# Editing a minibinder against a DUF4767 protein

The target was a DUF4767 domain-containing protein from Secundilactobacillus malefermentans.

Target sequence: MMKLTKMISLVAVAVTLGVSGAELTTPTTAQAKTKYTLKTFPKAIRGSWYTGSDIHSPAVKFKSKKMYWRTNFDTRFGSEPLHQHKLPFSGSKTSYKNWIYAKRTRTGAIYVNIWPKQVTYPMAGSYKLHTKKYKGHNIKVLYSGRLHFYRTKTIARHFNGPTGMR

Starting binder: SLKRILGLIQYVILAHVGPMEEQAKAIKDSILYEFPEVESVEAKPDKEKGVFLITVKTKDKTVKIEADAETGKPKVISEN

Here is the predicted structure of the unmutated complex.
């Protein structure tokens, strides 16, 4: 079972966080040839994403160097700053900072996690864009585990209901 | 606040897909990460019932919660 040490490493990360097995499909100036984790979140995922229309529904917002997030029953957003690290990187045993890092996966998702290795970050995981039909148009949907995020509260309410947890 | 803890439990179950033992650890660690008033959390799967059994302790109270493993929907079993 050869492999595949590099493959197994990427597959292990992707399997715990989502889909794996794809070759690097990101733009050549990004994941395929870099020696670092992402410096900025990709433009395609920047902005606000909603699971529902209620102020208590889960939501995320990506800025260039910051991630904002809210879970259900929460009205305030938490946030963590994105920081770059030389690859390979899967967190730091010596870090106590609330920094996050991001990597492109082989399937084209964006894996996010916190720097301290011993901490489980509630927003950790892979974020992948998908396309759905809505009223005759293709719209973008952001997947994180079994959660589906939409660009507007109206669309999110249509697919998930007002609370976002259908 | 209890509502926020319940919401986080459901979020984690849906967002952190994986073996139930790993999800239970994620539930515990996420509550401790987000809620500094929480002094301890116990979380374990009950695979026969398909739920997570979660105990949250603060200075003032202990709350026992059962959360569905598929939908993440929590319910309060007791609050003292």
């Amino acid at each position: 079972m050869m492999k595949l040490t590099k493959m197994i490493s990427l597959v292990a990360v992707a399997v715990t966080l989502g889909v794996s097995g794809a070759e690097l499909t990101t733009p050549t100036t990004a994941q395929a040839k870099t020696k670092y984790t992402l410096k900025t979140f990709p433009k395609a995922i920047r902005g606000s994403w909603y699971t529902g229309s209620d102020i208590h529904s889960p939501a995320v917002k990506f800025k260039s160097k910051k991630m904002y997030w809210r879970t259900n029953f929460d009205t305030r957003f938490g946030s963590e700053p994105l920081h770059q690290h030389k690859l390979p990187f899967s967190g730091s045993k010596t870090s106590y900072k609330n920094w996050i890092y991001a990597k492109r996966t082989r399937t084209g998702a964006i894996y996010v996690n916190i720097w301290p290795k011993q901490v489980t970050y509630p927003m950790a995981g892979s974020y992948k864009l998908h396309t759905k039909k809505y009223k005759g148009h293709n719209i973008k949907v952001l997947y994180s585990g079994r959660l589906h995020f939409y660009r507007t509260k109206t669309i999110a309410r249509h697919f998930n209901g007002p609370t976002g947890m259908r | 606040s209890l509502k926020r803890i319940l919401g986080l439990i459901q979020y984690v179950i849906l967002a952190h897909v994986g073996p139930m033992e790993e999800q239970a650890k994620a539930i515990k660690d996420s509550i401790l990460y987000e809620f500094p008033e929480v002094e301890s959390v116990e979380a374990k799967p009950d695979k026969e019932k398909g739920v997570f059994l979660i105990t949250v302790k603060t200075k003032d109270k202990t709350v026992k919660i059962e959360a569905d493993a598929e939908t993440g929907k929590p319910k309060v079993i007791s609050e003292n």

All structures and binding outcomes here were predicted by computer, not measured.

## The two helices and the target's loops

Trial 1 made K3R+Y33L. On the binder's first helix, Lys3 rested against target Phe73. On its second, Tyr33 hydrogen-bonded to target Glu80 and nestled among Ile114, Val119, Tyr121 and Pro122. Predicted affinity decreased. Arg3 only grazed target His56 and Phe73, while Leu33 kept just Val119. Leucine lacks tyrosine's reach and hydroxyl, a plausible cause, although Arg3 may have contributed.

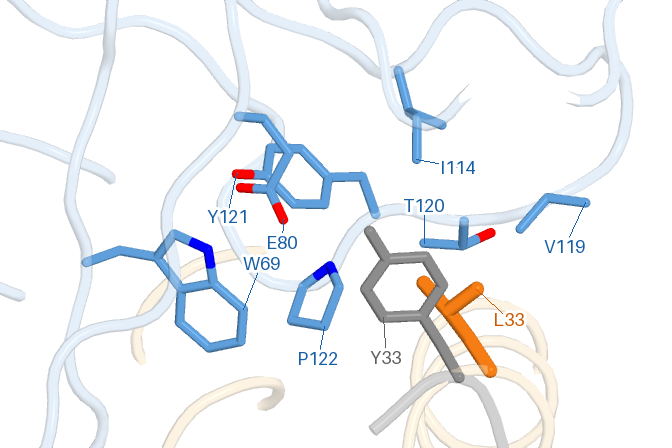
Y33L near target Glu80, Val119 and Tyr121, with the old side chain gray, the new one orange and target residues blue. In every panel, a dashed line is a polar contact in that particular model; the discussion ignores those that don't recur across predictions.

Trial 2, Y33N+E34Q, replaced the same tyrosine along with binder Glu34, which sat near the like-charged target Asp74. The pair was expected to hurt. Gln34 met target Phe73, but Asn33 found no lasting partner, and the binder shifted, losing hydrogen bonds to target Asn72 and Arg146. Losing the ring probably outweighed any relief of charge repulsion.

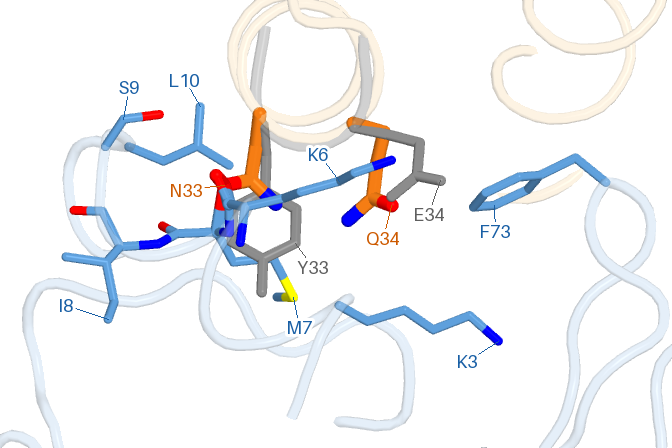
Y33N+E34Q near target Lys6, Met7 and Phe73, with the old binder overlaid on the new pose.

In trial 3, R4A+K25E changed binder Arg4, which formed a salt bridge with target Asp74, and Lys25, which brushed target Thr120. Predicted affinity fell sharply. Ala4 lay against target Phe73, Glu25 made no consistent contact, and the binder again moved. The salt bridge may have helped position the first helix, though its loss was not tested alone.

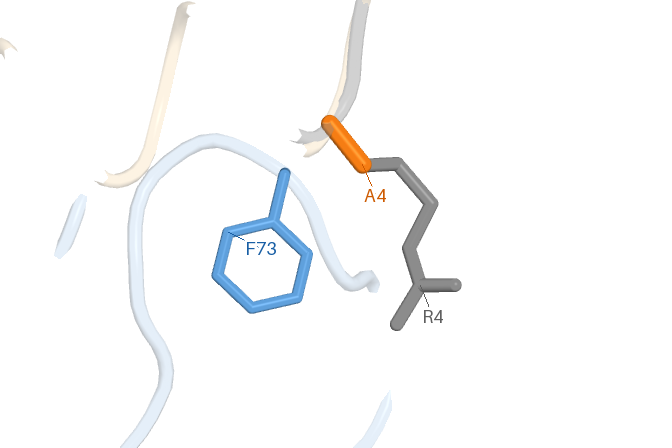
R4A beside target Phe73, with the old binder overlaid on the new pose.

Trial 4 introduced L8P+Y11F. Binder Leu8 touched target Pro122, and Tyr11 covered target Pro58, Thr71, Met123 and Leu147. These edits were expected to reduce affinity greatly. Phe11 kept those neighbors and Pro8 met target Phe73, but the binder shifted and lost its links to Asp74 and Asn72. Proline cannot donate a helical backbone hydrogen bond, so helix distortion was a likely cause.

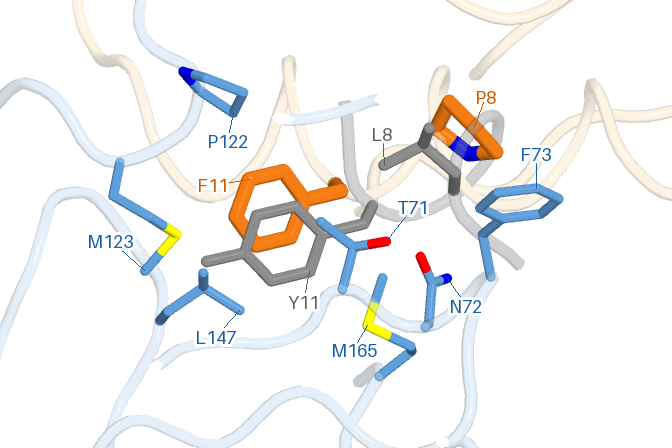
L8P+Y11F among target Thr71, Phe73, Pro122 and Met123.

## Around target Arg146 and Trp69

Trial 5 applied I13T+V17E to the starting design, still the running best. Binder Ile13 hydrogen-bonded through its backbone to target Arg146, and Val17, in a loop, leaned on target Gly145 and Arg146. Predicted affinity increased, and both edits were carried forward. Thr13 kept the backbone bond and Glu17 touched Gly145. Elsewhere, binder Leu8 reached target Thr71, and Asp29 bonded to the backbone of target Thr120. An acid near Arg146 might be favorable, but no salt bridge appeared, leaving the gain without a clear explanation.

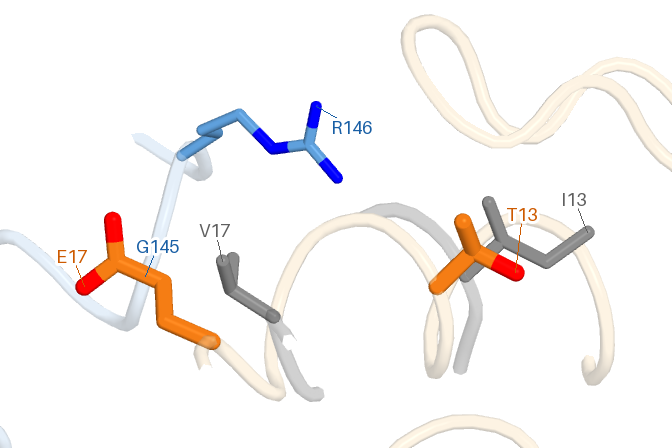
I13T+V17E beside target Gly145 and Arg146.

Trial 6 tried T13W+E34W. In the new running best, Thr13 held its backbone bond to target Arg146, and Glu34 touched target Trp69. The edits were expected to hurt badly. Trp13 added packing against Arg146, and Trp34 spread over target Trp69, Phe73 and Pro122. However, binder His16 and Ala69 lost hydrogen bonds to target Pro122 and Arg146, respectively. The bulky rings may have gained contact at the expense of the surrounding fit.

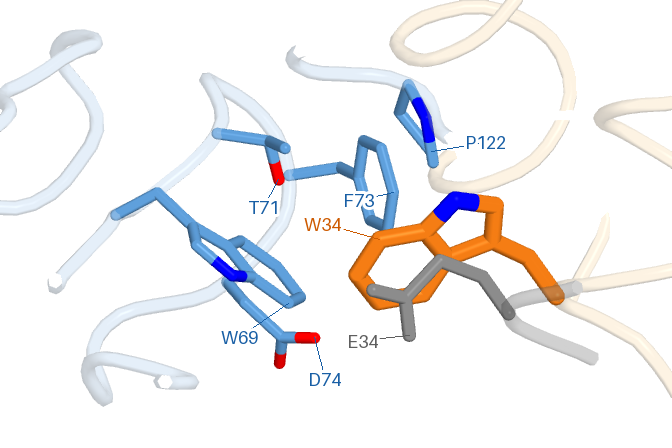
E34W near target Trp69, Phe73 and Pro122.

## The surface around target Thr71 and Leu147

Trial 7 combined Y11F+L14Y. Binder Tyr11 occupied the patch around target Met123, while Leu14 lay against target Arg146 and Leu147, bonding backbone to backbone with Arg146. Predicted affinity dropped steeply. Phe11 largely kept its patch and Tyr14 added target Met165, but the hydrogen bonds from binder Asp29 to the target Thr120 backbone and from Ala69 to Arg146 disappeared. Either the missing hydroxyl at 11 or extra bulk at 14 could have been responsible.

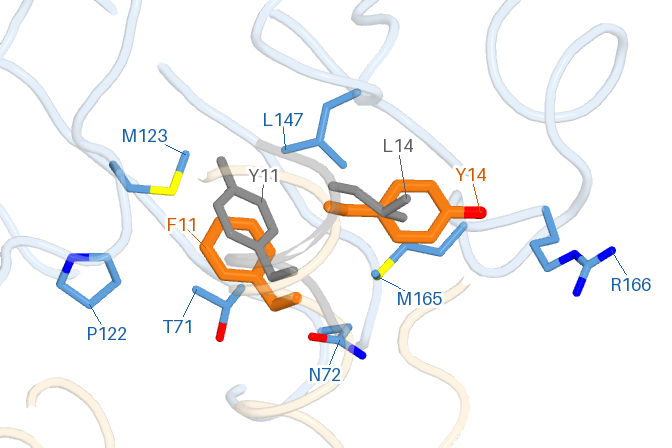
Y11F+L14Y among target Thr71, Met123, Leu147 and Met165.

In trial 8, L8Y+K73E altered binder Leu8, then touching target Thr71, and Lys73, a strand residue without a regular target partner. A large decrease in predicted affinity followed. Tyr8 reached target Trp69, Thr71 and Pro122, while Glu73 stayed unengaged. The same two hydrogen bonds vanished as in trial 7, suggesting that a larger ring had again disturbed the fit, though the charge reversal could also have mattered.

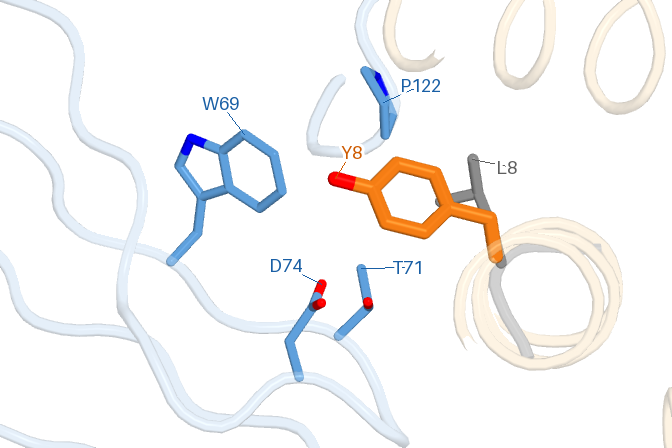
L8Y near target Trp69, Thr71 and Pro122.

Trial 9 made L14M+Y33R, replacing the leucine beside target Leu147 and the tyrosine bonded to target Glu80. This was expected to reduce affinity substantially. Met14 retained leucine's contacts and added target Met165. Arg33 hydrogen-bonded to target Asn98 but gave up Glu80, Ile114 and Pro122. Binder Glu17 even gained a salt bridge to target Arg146. A flexible, charged chain was probably a poor substitute for the ring in a partly hydrophobic site.

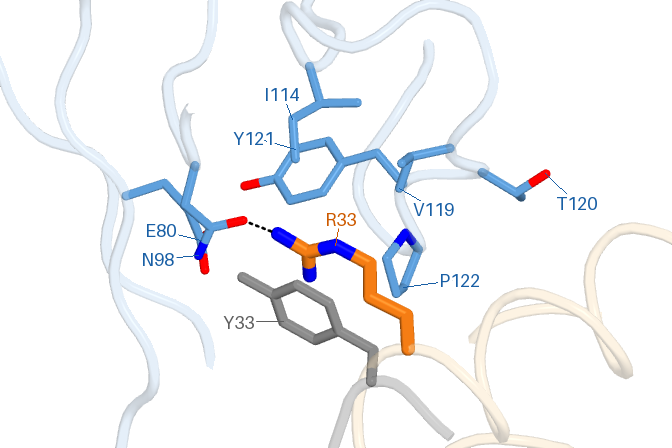
Y33R among target Glu80, Asn98, Val119 and Tyr121.

Trial 10, R4I+Y11K, changed the arginine paired with target Asp74 and the tyrosine lying on target Met123 and Leu147. Predicted affinity decreased greatly. The binder could not be placed reliably, so its new contacts were unknown. Removing a salt bridge while putting a charge on a mostly nonpolar patch was a plausible explanation.

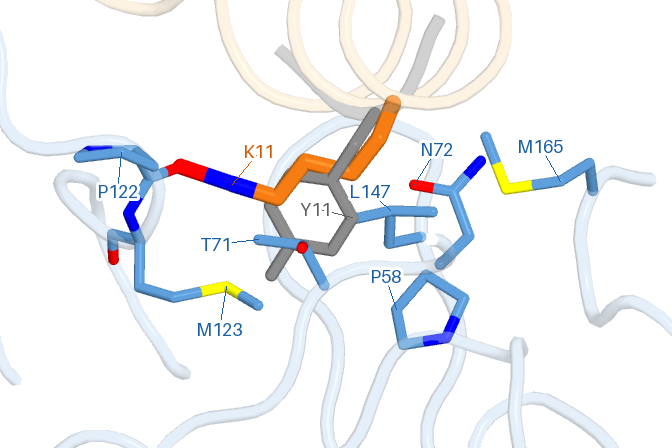
Y11K with target Pro58, Thr71, Met123 and Leu147.

Trial 11 introduced Y11T+D29E. Binder Tyr11 contacted target Pro58, Thr71, Met123, Leu147 and Phe149, while Asp29 bonded to both the side chain and backbone of target Thr120. The pair was expected to enhance affinity and joined the running best. Thr11 kept Pro58, Thr71 and Met123 and gained a hydrogen bond to the target Asn72 backbone. The longer Glu29 held Thr120's backbone and reached target Val119. Binder Leu8 and Val12 also settled on target Pro122. A smaller residue at 11 may have let the helix seat better, but neither edit was tested alone.

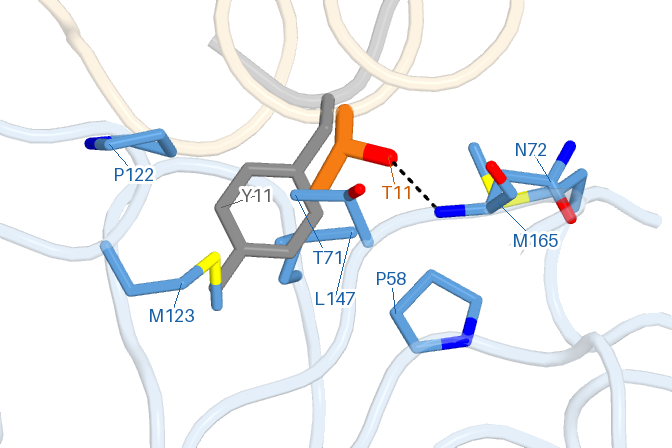
Y11T among target Pro58, Thr71, Asn72 and Met123.

## The Gly145 loop and the Glu80 site

Trial 12, T13I+E17V, restored two starting residues. Binder Thr13 by then had no persistent contact, and Glu17 touched target Gly145. Predicted affinity was essentially unchanged, so the running best kept Thr13 and Glu17. Ile13 was also unengaged, while Val17 touched Gly145 and Arg146. The benefit seen in trial 5 may therefore have depended on the rest of the interface.

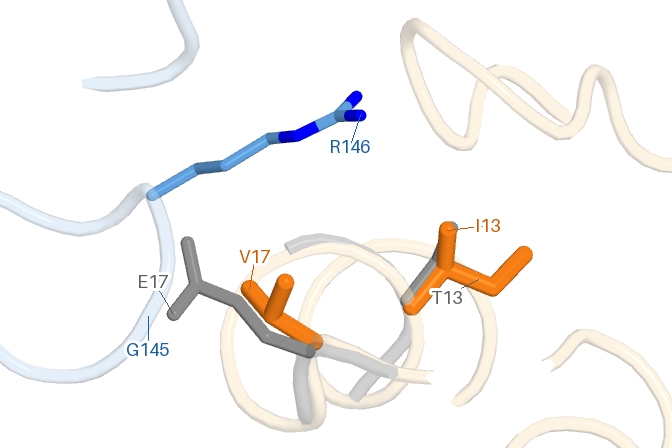
T13I+E17V beside target Gly145 and Arg146.

Trial 13 tried K25Y+E29P. Binder Lys25 skimmed target Gln118, and Glu29 engaged target Val119 and the Thr120 backbone. The combination was expected to hurt considerably. Tyr25 found no stable partner, and Pro29 touched Val119 and Thr120 without the hydrogen bond. That loss, along with proline's strain on the second helix, probably contributed.

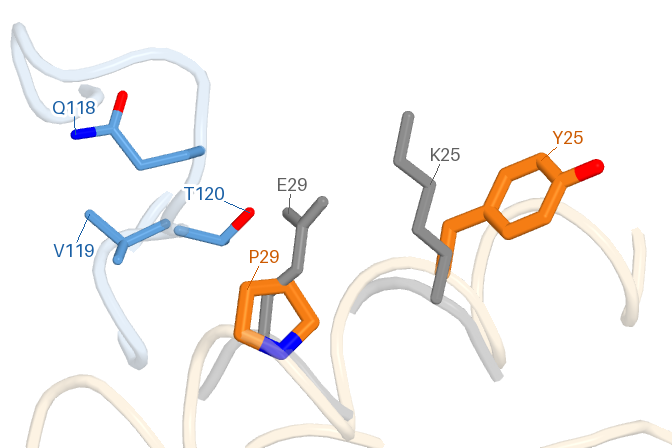
K25Y+E29P near target Gln118, Val119 and Thr120.

In trial 14, Y33K+E70K replaced the tyrosine at target Glu80 and binder Glu70, a loop residue whose backbone bonded to target Arg146. Predicted affinity fell a long way. Lys70 preserved that bond, but Lys33 touched only target Val119 and formed no salt bridge with Glu80. Lost aromatic packing was a likely cost, perhaps compounded by positive charge near Arg146.

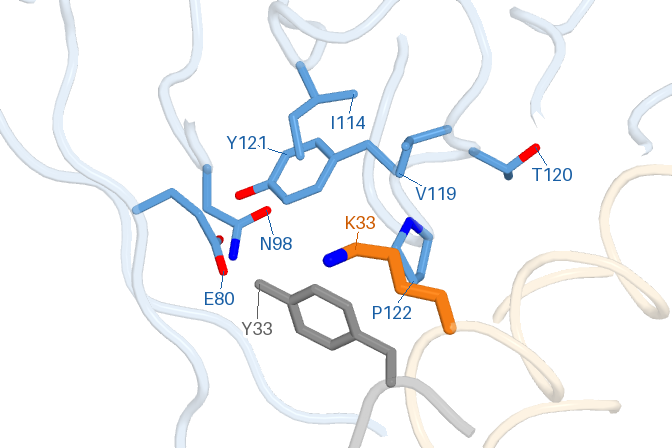
Y33K near target Glu80, Ile114 and Val119.

Trial 15 made Q23R+Y33F on the second helix. Gln23 had no steady partner, while Tyr33 bonded to target Glu80 and lay against Ile114, Tyr121 and Pro122. The edits were expected to reduce affinity sharply. Phe33 kept and extended the packing but could not form the hydrogen bond, and Arg23 approached the like-charged target Arg146. The missing hydroxyl, the repulsion or both could explain the result.

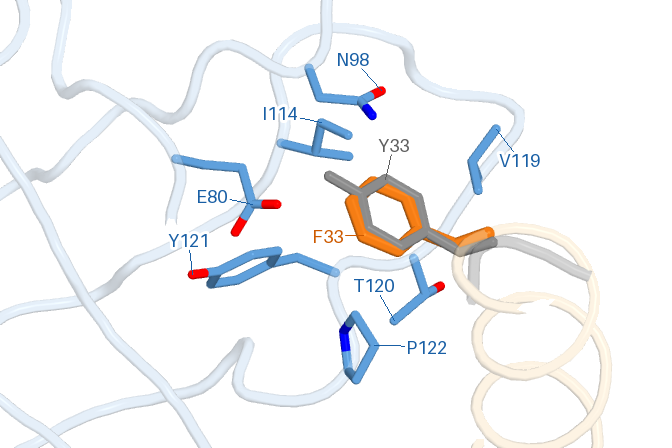
Y33F among target Glu80, Ile114, Tyr121 and Pro122.

Trial 16 combined Q10L+E17W. Binder Gln10 hydrogen-bonded to target Asn72 and touched Met165, and Glu17 rested on target Gly145. Predicted affinity decreased markedly. Leu10 kept both neighbors without the bond, and Trp17 covered Gly145 and Arg146. Binder Glu70 lost its backbone bond to Arg146, although new hydrogen bonds appeared elsewhere. Leucine may have suited the polar Asn72 poorly, or tryptophan may have crowded the loop.

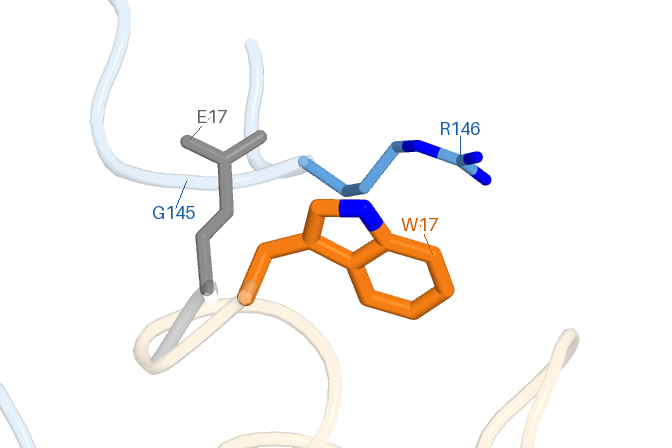
E17W beside target Gly145 and Arg146, with the old binder overlaid on the new pose.

## The whole interface

The best design came from trial 11 and carried Y11T+I13T+V17E+D29E. Its predicted affinity was far above the starting binder's, and its interface was modelled with confidence.

Final binder: SLKRILGLIQTVTLAHEGPMEEQAKAIKESILYEFPEVESVEAKPDKEKGVFLITVKTKDKTVKIEADAETGKPKVISEN

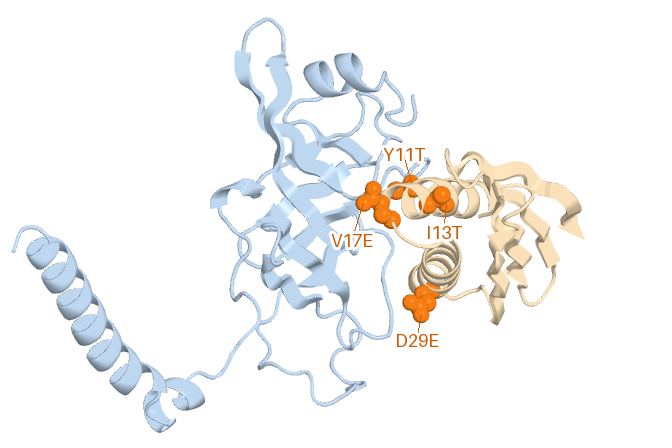
The final complex, with the target pale blue, the binder pale orange and the side chains changed from the start as orange spheres.

The predictions favored a binder that combined close packing with well-placed polar groups, although paired edits left each residue's share uncertain. On the first helix, that meant Arg4 opposite target Asp74, Gln10 bonding to target Asn72, and leucines at 8 and 14 against target Pro122 and Leu147. Position 11 did best with a small, hydroxyl-bearing threonine, introduced together with a Glu29 that reached target Val119 and the Thr120 backbone.

On the second helix, the most consistent preference was for Tyr33, offering a ring for packing and a hydroxyl for target Glu80. Every trial that replaced it lowered predicted affinity. Target Arg146 was held by the binder's backbone at 14, 69 and 70, while positions 13 and 17 accepted either the threonine and glutamate pair or the isoleucine and valine pair.

The predictions argued against proline in either helix, larger aromatics at 8, 13, 14, 17 or 34, and new positive charges at 11, at 33 or near target Arg146. They tended to favor preserving existing hydrogen bonds over adding bulk for extra contact.